The target is a DUF1844 domain-containing protein from Halomonadaceae.

Target sequence: MAGLLNQGMAPQQPQGERQPQGAPQPPPREPQQGQDASVNYEPDQGQQMYQVLTEAMLESLYAGEGAEQVLASHEDVVEAMGQVIATTMLTAHQALTDDGSTVPPGIMFQAAMEVAKAVGEMAVHMQRLPAEGNGEEIEAAFMMALARFGQMADDLSPAQKQRYAELIGALRDAKQESQGQAPADEPMTQGGM

Starting minibinder: SVKEIFKEFFEEAKKKGDPEKVFKEIMEKYGEDEEIYEKIFGGYSPENMKKFFLFFYELRKNR

All structures and binding outcomes here are predictions drawn from computed models of the interface, not measurements.

Predicted binding after K7R/I40R/F41M was worse than that of the starting design, the initial baseline. Binder K7 had formed a salt bridge with target E177, I40 had packed against target L167, and F41 had made a backbone hydrogen bond to target Y41. The variant could not be docked reliably. Putting a charge beside a leucine may have hurt, but no mutation was tested alone here.

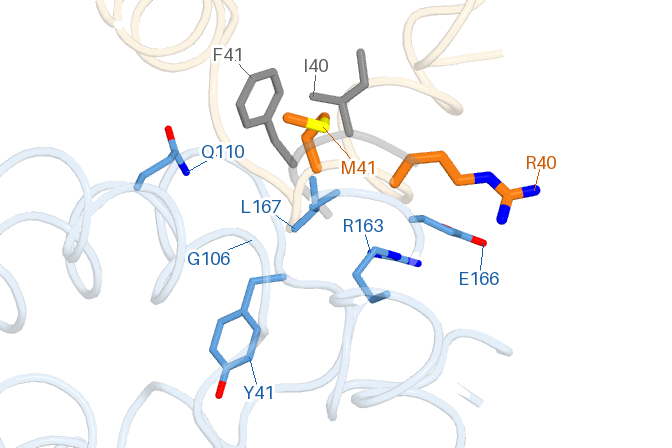
I40R and F41M near target Y41, R163 and L167, with old side chains gray, new ones orange and target residues blue. Throughout, dashed lines are the polar contacts of just the one model drawn; the discussion ignores those that don't recur across predictions.

Once F56L was introduced, the binder became a tighter binder in the model, and this became the baseline. In helix 4, F56 had touched target E139, F142 and L171, whereas leucine kept only L171. The binder shifted, bringing its F41 against target F109 and letting its N48 side chain hydrogen-bond to target Q110. The smaller residue perhaps let the binder settle more favorably.

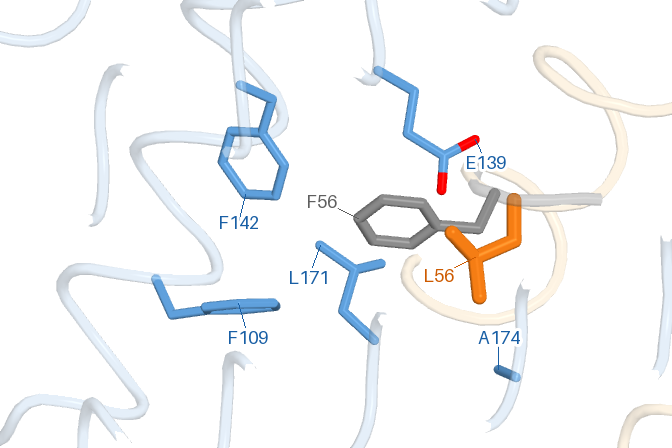
F56L with target E139, F142 and L171.

With D33L/Y44F/S45D in the sequence, predicted affinity was higher, and all three mutations were carried forward. Binder position 33, in helix 3, had no stable target contact either way, while loop positions 44 and 45 still only grazed target P43 and Q47, respectively. The contacts did not explain the gain.

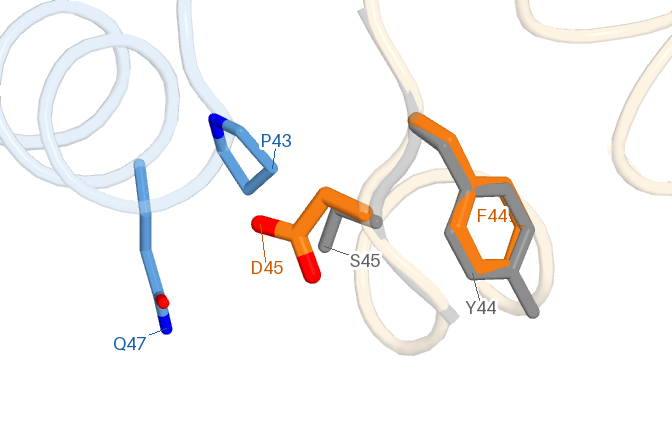
Y44F and S45D beside target P43 and Q47.

The K7R variant was expected to keep the affinity of the baseline and was not adopted. In helix 1, lysine had rested against target E177, which arginine only brushed. Both are positively charged, and close packing here seemed to matter little.

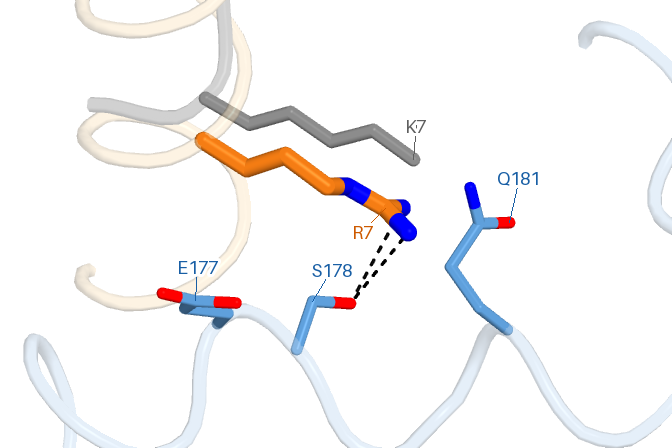
K7R near target E177 and S178.

L59F was flagged as probably far looser than the baseline. L59, in helix 4, had nestled against target G135, I138 and E139, but with phenylalanine no reliable pose emerged. A glycine lets a neighboring helix approach closely, and the rigid ring was probably too bulky for that space.

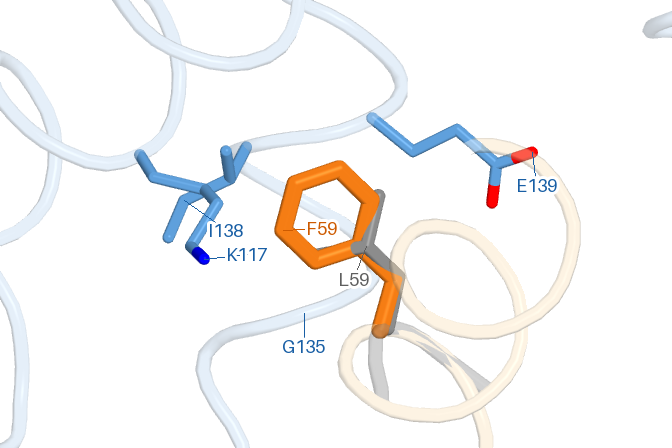
L59F with target G135, I138 and E139.

Modelled binding after F52L was on par with that of the baseline, which kept F52. This helix 4 phenylalanine had lain against target F109 and M113, and leucine retained only M113. A smaller hydrophobic side chain apparently sufficed.

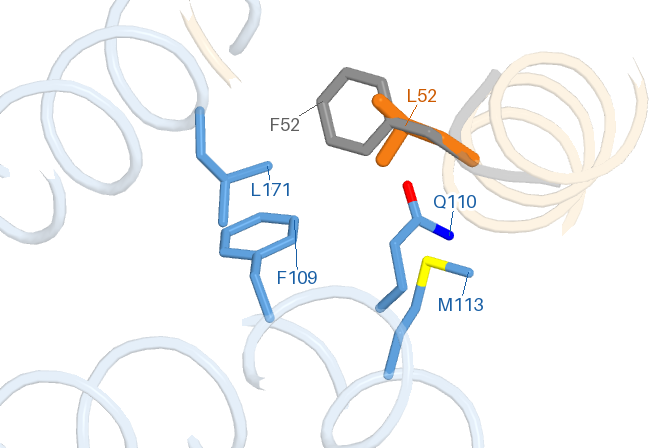
F52L with target F109, M113 and L171.

Once Y37L/D45S was introduced, the design became a weaker binder by prediction. Leucine could not replace the hydrogen bond from Y37, in helix 3, to target Q110, and serine gave up D45's marginal contact with target Q47. The hydrogen bond was the more visible loss, though either mutation could have been responsible.

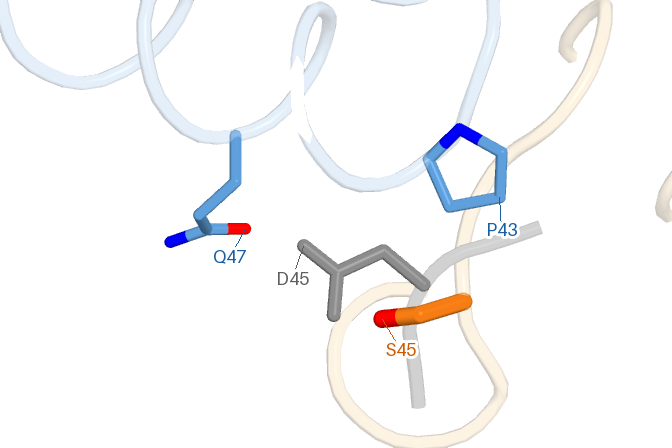
D45S near target P43 and Q47.

With I40Y/L59Y in place, computed affinity was much lower, and no dependable pose was found. Binder I40 had packed against target L167 and A170, and L59 against target G135, I138 and E139. The result echoed L59F, suggesting again that position 59 lacked room for a ring, although Y40 may have contributed.

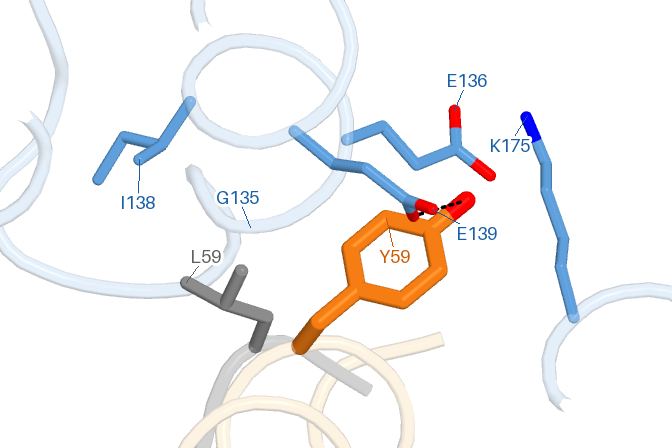
L59Y with target G135, I138 and E139.

The G42M variant was predicted to lose much of its affinity for the target. G42, in the loop after helix 3, had made a backbone-to-backbone hydrogen bond with target Y41. Methionine instead leaned on target R163 and the binder shifted, also losing the hydrogen bonds from its G43 to target Y41 and its Y37 to target Q110. Glycine's small size and backbone freedom probably allowed the loop's close approach.

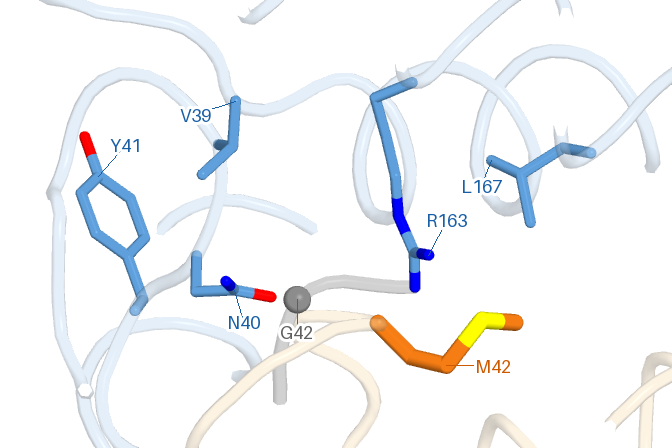
G42M with target N40, Y41 and R163.

I40Q/G42W was flagged as probably far looser than the baseline. Polar Q40 left the hydrophobic patch at target L167 and A170 and merely skimmed target R163, while W42 traded the backbone bond for packing against target S38 and R163. The binder moved, and its F41 came off target G106 and F109. Both mutations plausibly disrupted the fit.

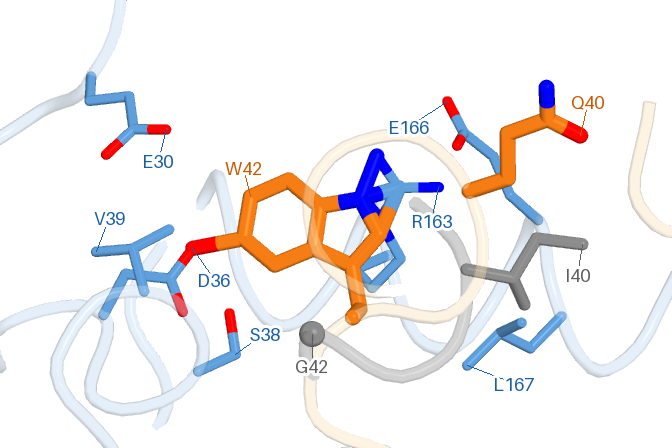
I40Q and G42W with target S38, R163 and L167.

Predicted binding after N48H/F52N was far worse than that of the baseline. In a shifted pose, helix 4 residue H48 kept asparagine's contact with target Y50 but lost Q110, and N52 kept target M113 but lost F109. Since leucine had shed F109 harmlessly, the polarity of N52 was a likelier problem than that lost contact, though H48 could also have hurt.

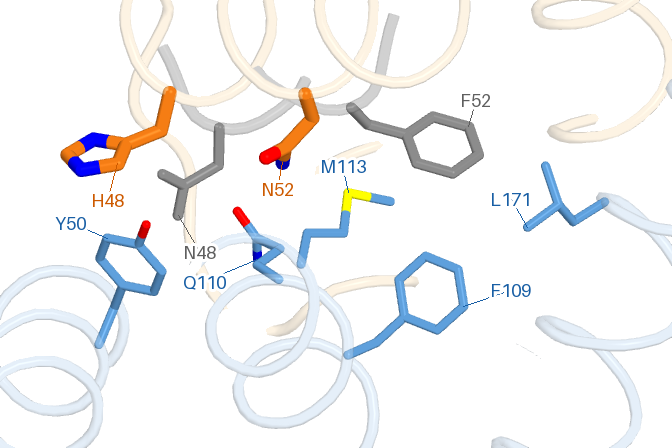
N48H and F52N with target Y50, F109, Q110 and M113.

Once F6Y/K7P/L59I was introduced, the modelled binder was neither tighter nor weaker, and the baseline stood. In helix 1, Y6 added target K175 to its position's contact with A174, and P7 added target S178 to E177. I59 held target G135 and E139 but lost I138. A leucine-sized residue seemed tolerable at 59, although the changes may have offset each other.

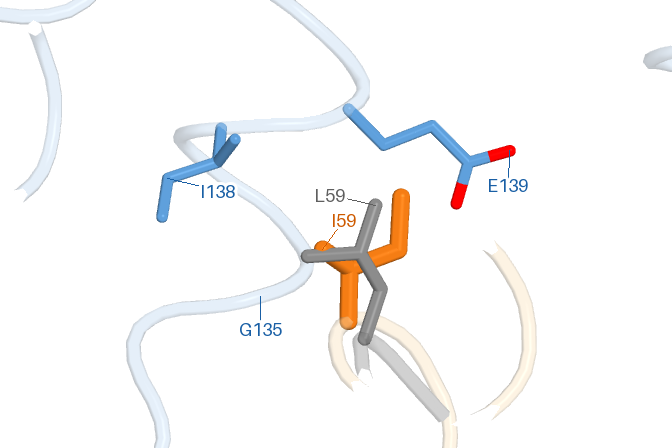
L59I with target G135, I138 and E139.

With K3S/D45P/L54S in the sequence, expected affinity was much lower. S3 packed against target D173 and E177, where lysine had hardly reached D173. P45 touched target P43 rather than Q47, and binder position 54 stayed clear of the target. Elsewhere, binder Y37 and G43 lost their hydrogen bonds and F52 left target M113. Proline may have distorted the loop, or serine loosened helix 4, but the causes could not be separated.

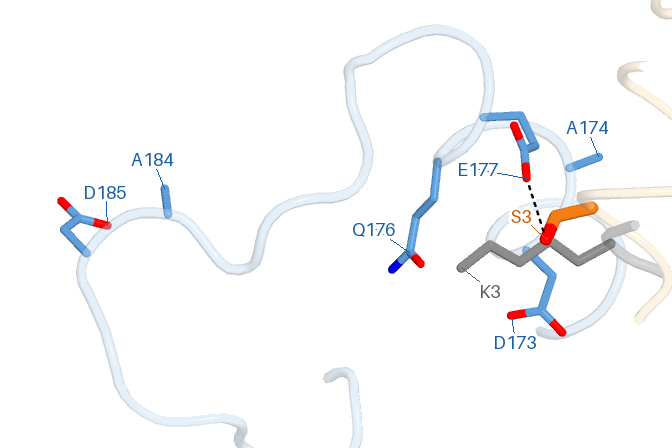
K3S near target D173 and E177.

The K39D/R60Y variant lost affinity for the target in the prediction. Binder position 39 only grazed target R163 with either charge. R60, in helix 4, had formed a salt bridge with target E139 and a hydrogen bond to the backbone of target A174. Tyrosine packed against target E139 and K175 but made neither bond, which plausibly explained the decline.

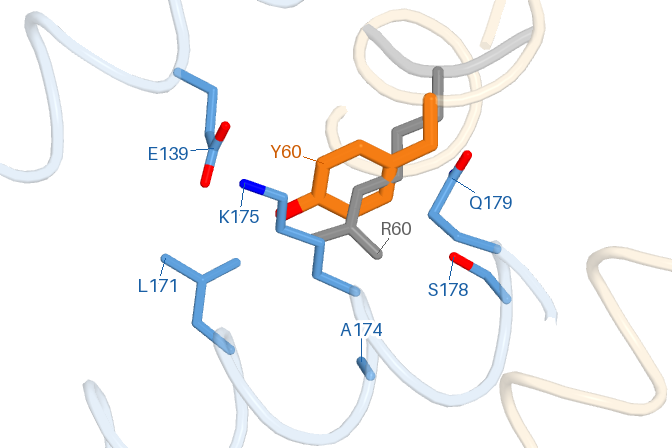
R60Y with target E139, A174 and K175.

F6H/K51L was flagged as probably looser than the baseline. H6 still touched target A174, as phenylalanine had. L51, in helix 4, still packed against target Y50 but could not supply lysine's hydrogen bond to it, and binder Y37 lost its bond to target Q110. Packing alone may not have made up for these polar contacts.

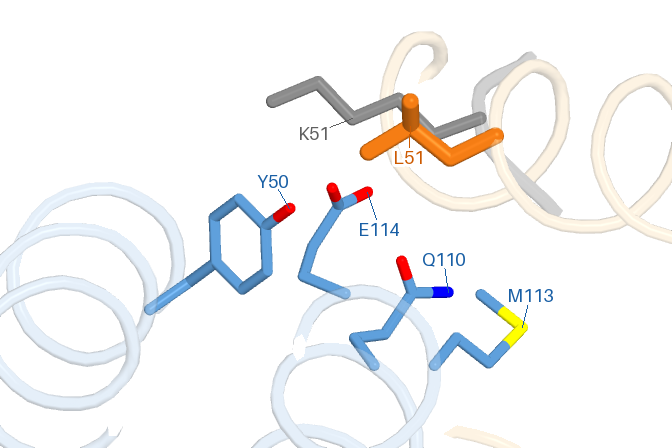
K51L with target Y50, Q110 and E114.

Computed binding after P46L/N48F was better than that of the baseline, and both mutations were kept. Binder position 46 had no lasting target contact before or after. N48 had touched target Y50 and Q110, whereas F48 also reached target Y41, G46, Q47 and I107 and made a backbone hydrogen bond to Q110. Binder D45 gained a hydrogen bond to target Q47. The large nonpolar ring probably filled a pocket that asparagine left partly empty, though L46 may have helped.

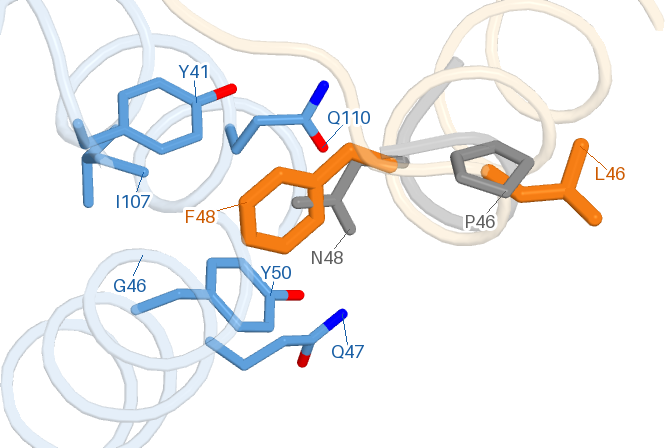
N48F and P46L with target Y41, Y50, I107 and Q110.

Once I40V/G42K was introduced, the design became a weaker binder in the model. The shorter V40 lost target L167 and A170, while K42 lost the backbone bond to target Y41 and only brushed target R163 and E166. The binder shifted, pulling its F41 off target F109 and L167. As before, a side chain at 42 seemed to unseat the loop, though V40 may have shared the blame.

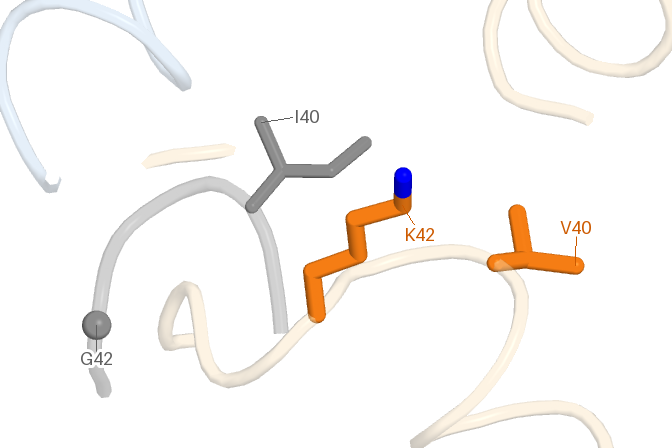
G42K and I40V, with the old binder laid onto the new pose and no target residue close enough to draw.

The best design overall carried D33L/Y44F/S45D/P46L/N48F/F56L. It was predicted to bind far better than the starting design, with a confidently modelled interface.

Final sequence: SVKEIFKEFFEEAKKKGDPEKVFKEIMEKYGELEEIYEKIFGGFDLEFMKKFFLFLYELRKNR

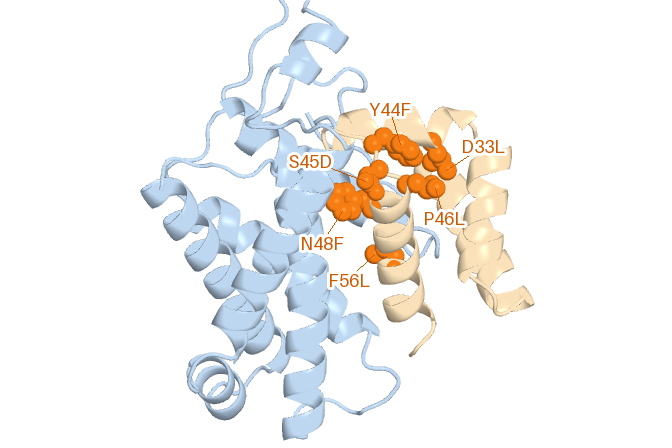
The final complex, with the target pale blue, the binder pale orange and side chains that differ from the start as orange spheres.

For this target, the predictions favor a hydrophobic face on binder helix 4, with each side chain sized to its site. Position 48 suits phenylalanine, between target Y41, Y50, I107 and Q110. Position 52 accepts phenylalanine or leucine against target M113, and F55, never varied, covers target M113, K117 and F142. Leucine is preferred to phenylalanine at 56, beside target L171, and position 59 suits leucine, or perhaps isoleucine, against target G135 and E139.

The models also favor keeping binder I40 and F41 against target L167, and glycine at 42 for backbone pairing with target Y41. Around this core, they favor polar bonds from binder Y37 to target Q110, K51 to target Y50 and R60 to target E139, although these residues were only changed in combination with others. Binder position 7 appears permissive. The changes to avoid are aromatic rings at 59, added bulk at 42 and, less certainly, polar residues at 40 or 52.